# A three-helix minibinder against a Cytophagales polynucleotide kinase

The starting design was a 65-residue minibinder that sat against a polynucleotide kinase from Cytophagales, with all three helices touching one target loop. All structures and outcomes here came from computer prediction, and none from experiment.

Target sequence: MKTASYPIIFLDIDGVLCTQNQWKADVIAEDGYSEFNAKCIENLNRLIEQTKAKVILTSSRRINKTVDEFGAILKRRGFHGQIVGKINEKTELDSSSRSEEIVGWLERNGVPDKYVILDDDTRLAQLGESYLPHWVRTIYHRGLDEEALQRALQILND

Starting binder: QDPPFLRVVERFKRRGMSPDDIEQEVEERLRRYEEDPEEYDEEENEDIREFLREFREYRARLRSQ

Here is the predicted structure of the unmutated complex.
Amino acid sequence: MKTASYPIIFLDIDGVLCTQNQWKADVIAEDGYSEFNAKCIENLNRLIEQTKAKVILTSSRRINKTVDEFGAILKRRGFHGQIVGKINEKTELDSSSRSEEIVGWLERNGVPDKYVILDDDTRLAQLGESYLPHWVRTIYHRGLDEEALQRALQILND
Amino acid sequence: QDPPFLRVVERFKRRGMSPDDIEQEVEERLRRYEEDPEEYDEEENEDIREFLREFREYRARLRSQ
């Protein structure tokens, strides 16, 4: 499937939308799922509104959840965008790195004209020269803050 | 309900991290704290130290099985 008609956000959750203390279990919201950072959700909405981007979910939280199930979780937390897929349809984690999963998606689906990768994992430095400029490295406890938002806007408007 | 420690380990595993990757990440965070303590929360740093201590014990138990 070609995705050149709209920009793509490759979206992680931990360290991007969920910015709680990563060394302790998450505080749980009323619906039984992790609380997310409301400012980060607001900024994701701003990014999407300004660019018309759509989301591919990269997070390991995608495992054994459908796009619709995870979409509902995000909507209850204020998300207004569209999730159009997951990085892959694996039902369990394997030895593949996040870099390998993203490059694999790009190889299978073609490289979109505009895309951004939102992720705090420093090992994405292994993405390679072609893909590294599309990565906005977030800081785990800040997530998709104003600075990360502006970097993502820059990438998607370039 | 899983013990809090094991839930945190599982979260790192869900990110695709091996035990070596996890320990390296924790050590790097402690190194960043030592280099710029004013940028980081002291309570979080204590949580990191405790996690590293528990994780090393956990790894030692796995190797002895």

The target's Trp23 was surrounded by binder residues Val8 and Phe12 from helix 1, Val26 and Arg29 from helix 2, and Glu44, Ile48 and Phe51 from helix 3. Nearby, the binder's Arg11 and Arg15 formed salt bridges with the target's Asp26 and Asp120, respectively. Each variant was built on the best design so far, called the reference, and compared with it.

## Helix 1 and its neighbors

With tyrosine in place of Val8, serine in place of Arg14, tryptophan in place of Val26 and leucine in place of Arg29, the binder was predicted to grip the target less well. The model could not place it reliably. Both valines had touched the target's Trp23, so larger rings may have crowded it. However, Arg14 had also rested on the target's Leu93 and Arg29 had hydrogen-bonded to its Gln22, so no single edit could be blamed.

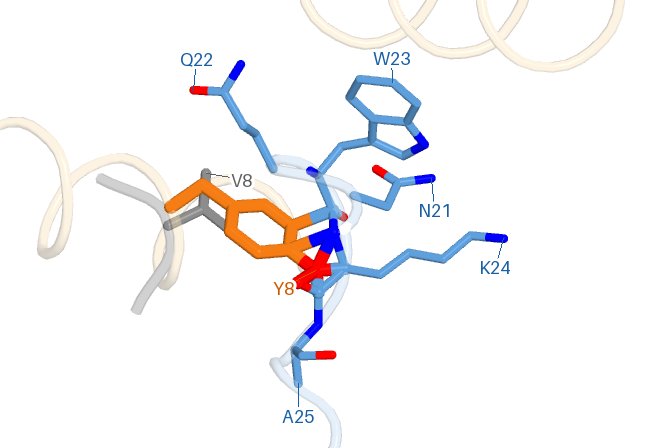
Tyrosine in place of Val8 near target residues Asn21 to Ala25, with the old side chain gray, the new one orange and the target blue. Dashes in these pictures mark polar contacts in a single prediction; the text counts only contacts that most of the models share.

The next variant had valine in place of Phe12, and its predicted affinity fell. No dependable pose emerged. The phenylalanine ring had lain against the target's Trp23, and a short, branched side chain probably could not supply the same surface.

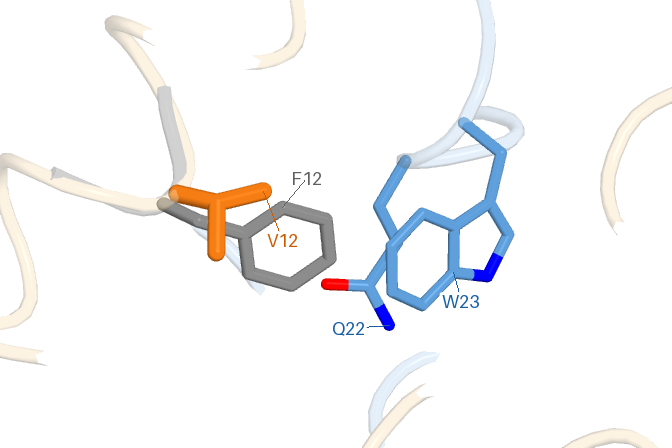
Valine in place of Phe12, beside the target's Gln22 and Trp23.

Aspartate in place of Arg7 left the computed affinity much as it was. Both residues only grazed the target's Ala25, which probably explains why reversing the charge mattered so little. The binder's Arg14 gained a contact with the target's Ser60, but the reference stayed.

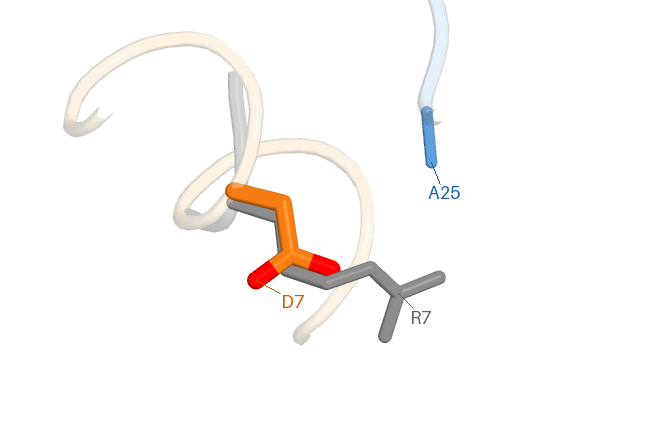
Aspartate in place of Arg7, near the target's Ala25.

With glutamine in place of Arg7, the modelled grip was about the same. This neutral residue also just brushed the target's Ala25, and the edit was not kept.

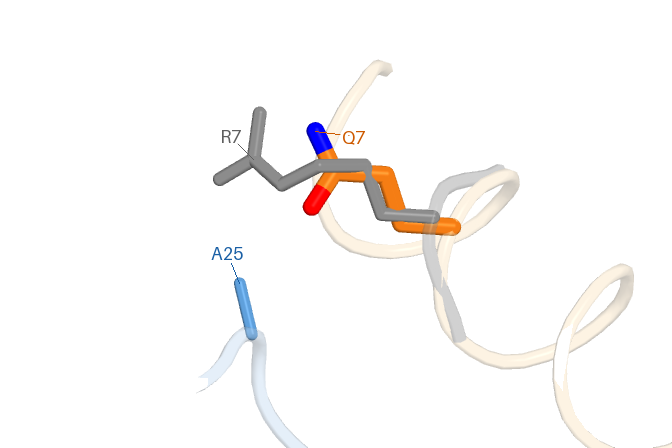
Glutamine in place of Arg7, near the target's Ala25.

## Helix 3 and the pocket for Trp23

One variant combined lysine in place of Arg15, threonine in place of the binder's Asp21, valine in place of Arg29 and tryptophan in place of Phe51. Predicted affinity worsened, and the binder's position became uncertain. Asp21 had made no lasting contact, but the other edits touched the salt bridge to the target's Asp120 and the packing around its Trp23. Lysine keeps arginine's charge without its broad hydrogen-bonding group, though that difference was not tested alone.

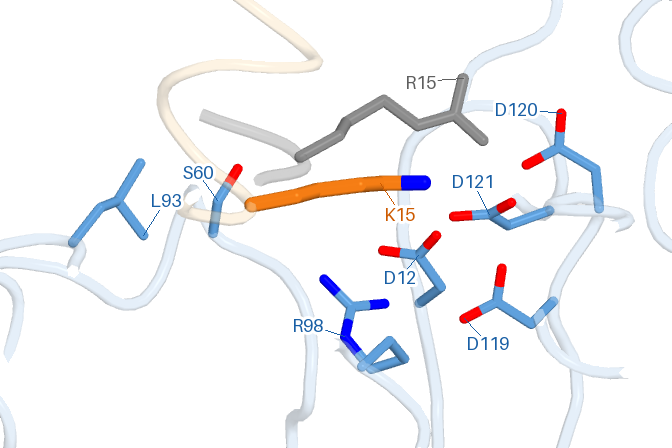
Lysine in place of Arg15, laid onto the reference pose, with target residues including Asp12, Asp119, Asp120 and Asp121.

Methionine in place of Phe51 weakened the predicted binding. Again there was no trustworthy pose. Methionine is hydrophobic but flexible, and it may have been a poor substitute for a flat, rigid ring against the target's Trp23.

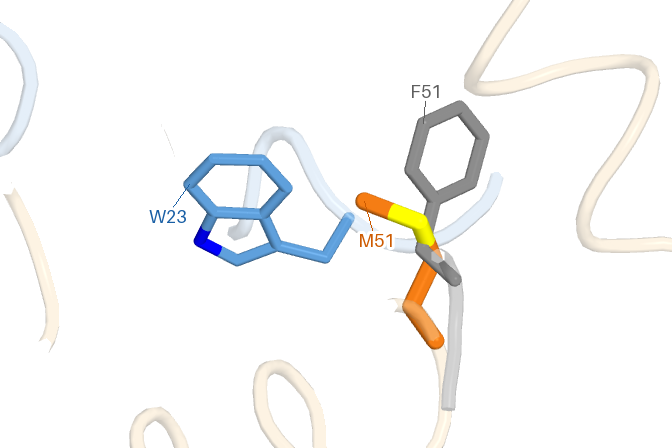
Methionine in place of Phe51, beside the target's Trp23.

With alanine in place of Ile48, the binder was predicted to grip the target far better. Alanine still touched the target's Trp23, while the binder's Glu44 lost its hydrogen bond to that residue. Farther away, the binder's Glu39 now lay against the target's His141 and hydrogen-bonded to it, including through the backbone. The smaller side chain may have let the binder settle around Trp23 and bring this loop within reach. The variant became the reference.

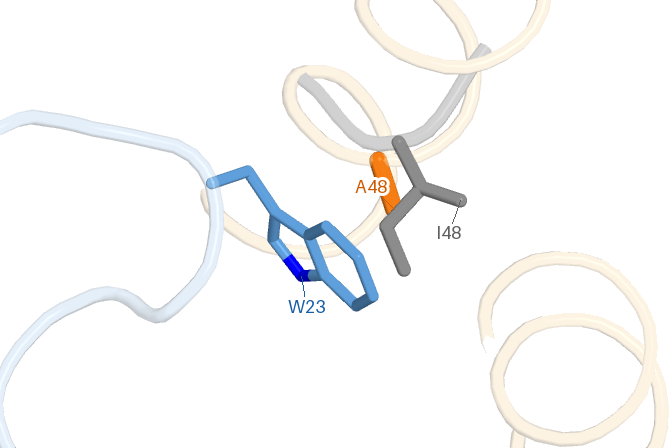
Alanine in place of Ile48, beside the target's Trp23.

## Around the target's Asn21 and Gln22

The following variant carried glutamine in place of Arg7, glycine in place of Val8, lysine in place of Glu25 and arginine in place of Glu44. Computed affinity dropped sharply, and the pose shifted. Gln7 rested on the target's Ala25, and Arg44 reached its His141 and the backbone of its Thr19 and Gln20. Against these gains, Gly8 gave up the valine's contacts with the target's Trp23 and Lys24, and Lys25 found no partner. The binder's Arg29 took over the salt bridge to the target's Asp120 from Arg15, and Glu39 lost its backbone bond to His141. Glycine, which also destabilizes helices, was a plausible but unproven cause.

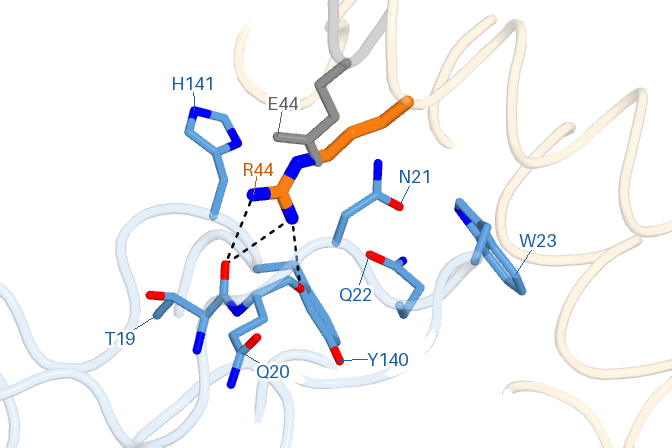
Arginine in place of Glu44, with the target's Thr19 to Trp23, Tyr140 and His141.

Histidine in place of Phe12, phenylalanine in place of Met17, histidine in place of Glu25 and serine in place of Asp47 together improved the predicted affinity. His12 kept a ring against the target's Trp23. Phe17 lay against the target's Arg123, which methionine had only skimmed, and aromatic rings pair well with arginine. His25 hydrogen-bonded to the target's Gln22 and touched Trp23, where glutamate had scarcely made contact. Ser47 kept the hydrogen bond to the target's Asn21 but gave up a salt bridge to its Lys24. The binder's Arg15 also gained a salt bridge to the target's Asp12. Credit belonged to the set, and all four edits joined Ala48 in the new reference.

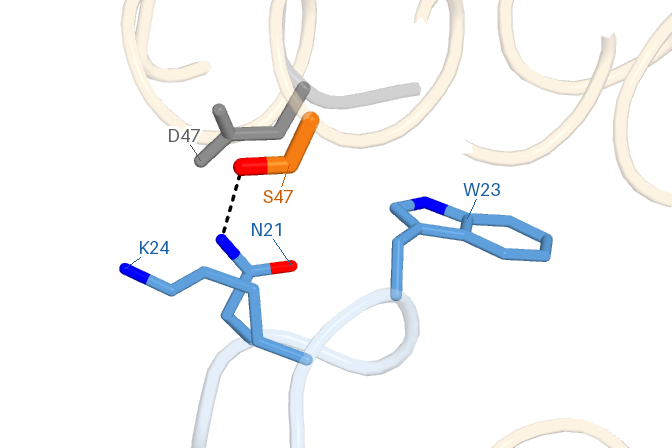
Serine in place of Asp47, with the target's Asn21, Trp23 and Lys24.

## The loop facing His141 and outlying positions

With leucine in place of Phe55, the modelled grip was weaker. Neither residue made steady contact with the target, yet the binder's His25 lost its hydrogen bond to the target's Gln22, and Glu39 lost its bonds to His141. New bonds formed elsewhere, so the contacts gave no simple explanation. Phe55 may have supported the binder's own fold.

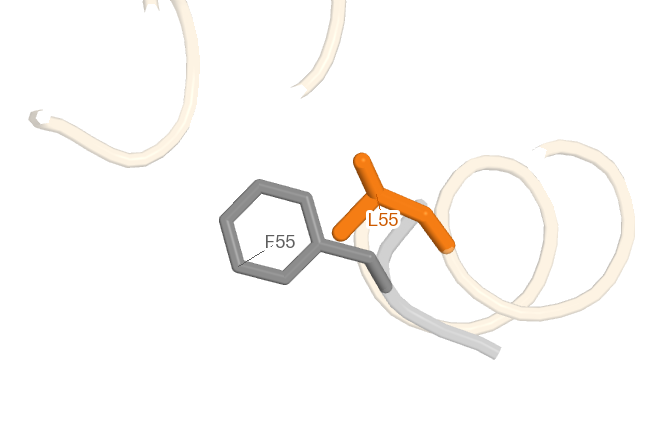
Leucine in place of Phe55, with no target residue close enough to draw.

Another variant had alanine in place of Val26, glutamate in place of Arg32, glutamate in place of Tyr40 and aspartate in place of Ser47. Its predicted affinity declined. Ala26 still touched the target's Trp23, Asp47 kept the bond to its Asn21, and Glu32 removed a positive charge from beside its Arg137 without forming a salt bridge. Tyr40 had rested on the target's His141, whereas Glu40 did not, and the binder's Glu39 let go of His141 too.

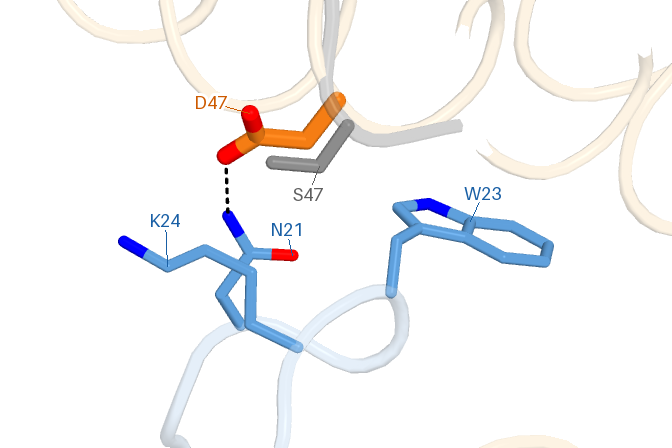
Aspartate in place of Ser47, with the target's Asn21, Trp23 and Lys24.

Glutamate in place of Tyr40, made alone, also weakened the computed binding. The same contacts with the target's His141 vanished, so this edit could have accounted for the previous result. The tyrosine ring probably helped to hold the binder's loop against the histidine.

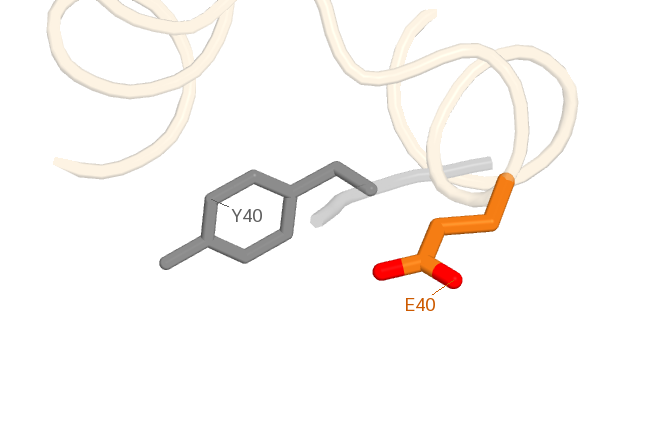
Glutamate in place of Tyr40, with the old binder laid onto the new pose and no target residue close enough to draw.

With leucine in place of Asp41, the binder was expected to hold the target less tightly. Leucine reached the target's His141, which aspartate had not, but the binder's Tyr40 and the side chain of Glu39 lost their hold on it. The new contact seemed to displace more useful ones.

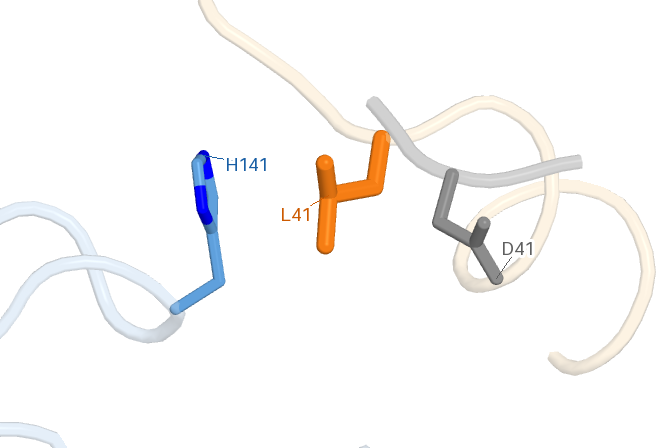
Leucine in place of Asp41, beside the target's His141.

Next came serine in place of Gln1, and predicted affinity was maintained. Neither terminal residue engaged the target, and the reference was unchanged. Even so, the binder's Glu39 lost side-chain contacts with the target's His141, a warning that losing these did not always carry a cost.

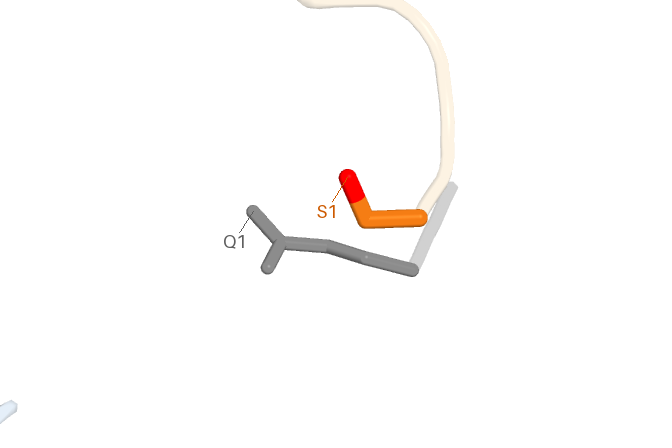
Serine in place of Gln1, with no target residue close enough to draw.

## Along helices 1 and 2

Phenylalanine in place of Arg14 lowered the modelled affinity. Arginine had touched the target's Leu93 and hydrogen-bonded to the backbone of its Ser60. Phenylalanine lay against both, and a backbone hydrogen bond to Ser60 was still present, though Glu39 lost a bond to His141. This partly polar spot may have suited arginine's charged tip better than a plain ring.

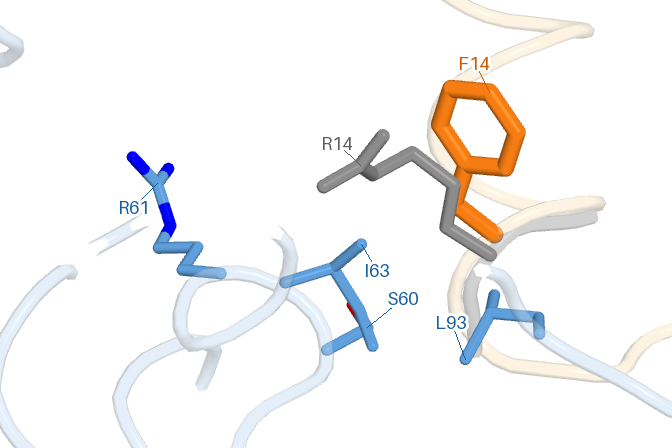
Phenylalanine in place of Arg14, with the target's Ser60, Arg61, Ile63 and Leu93.

With methionine in place of Val26, the predicted grip was far worse. Methionine still touched the target's Trp23, but the binder's His25 and Glu39 lost hydrogen bonds to the target's Gln22 and His141, respectively. The longer side chain may have overfilled the pocket and nudged the binder out of position.

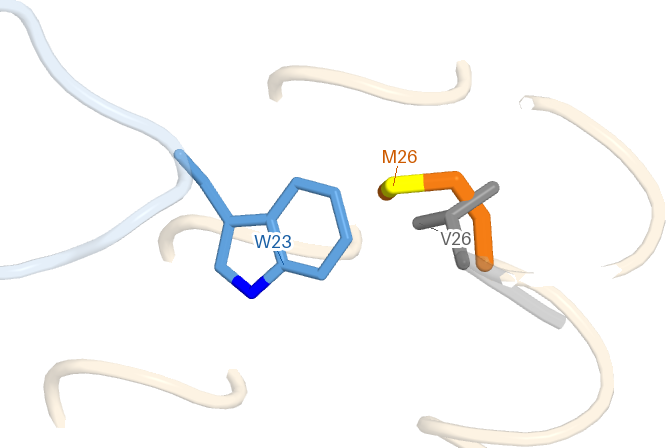
Methionine in place of Val26, beside the target's Trp23.

A further variant had methionine in place of Arg11, tyrosine in place of Arg15, isoleucine in place of Phe17 and serine in place of Glu44. Computed affinity fell steeply, and no pose could be trusted. Replacing the arginines removed the charges paired with the target's Asp26, Asp12 and Asp120, a likely cause. Phe17 had also touched the target's Arg123 and Glu44 its Asn21, so those edits may have contributed.

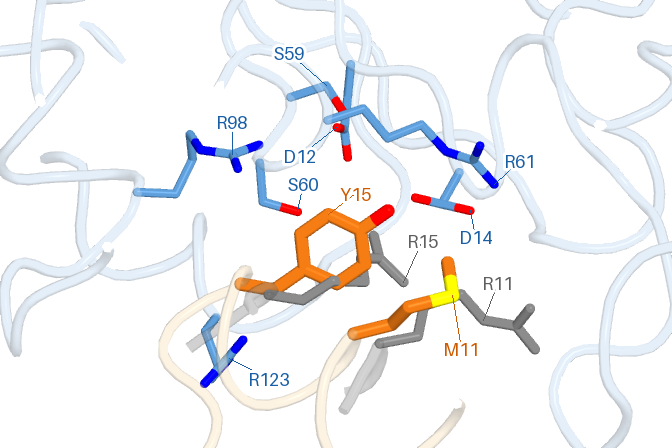
Tyrosine in place of Arg15 and methionine in place of Arg11, laid onto the reference pose, with target residues including Asp12, Asp14, Ser60 and Arg123.

## The design and its target

The best design carried His12, Phe17, His25, Ser47 and Ala48. It was predicted to bind far better than the start, and its interface was modelled with confidence.

Final binder: QDPPFLRVVERHKRRGFSPDDIEQHVEERLRRYEEDPEEYDEEENESAREFLREFREYRARLRSQ

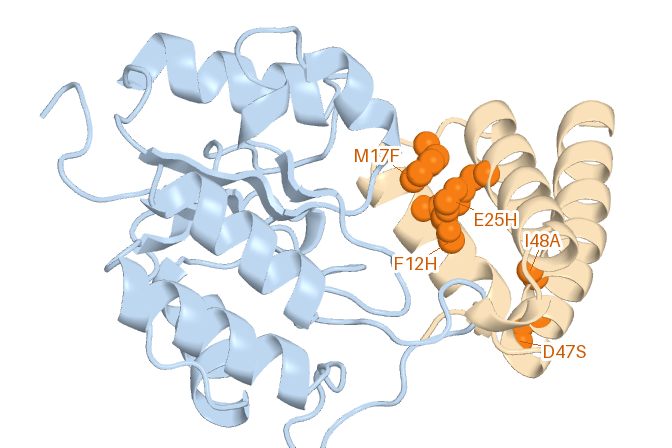
The final complex, with the target pale blue, the binder pale orange and side chains that differ from the start as orange spheres.

The predictions favored, above all, a well-fitted pocket for the target's Trp23: rings at binder positions 12 and 51, compact valines at 8 and 26, and alanine at 48. Around it, they favored arginines at 11 and 15 facing the target's aspartates, His25 bonding to its Gln22, Ser47 to its Asn21, and Phe17 against its Arg123, although these and Val8 were only tested in groups. Arg14 by the target's Ser60, and Glu39 and Tyr40 at its His141, extended the interface.

Binder positions 1 and 7 tolerated the edits made there alone. The predictions argued against a longer side chain at 26, leucine at 41, phenylalanine at 14, and removing the ring at 12, 40 or 51, or even at 55, which made no steady contact with the target.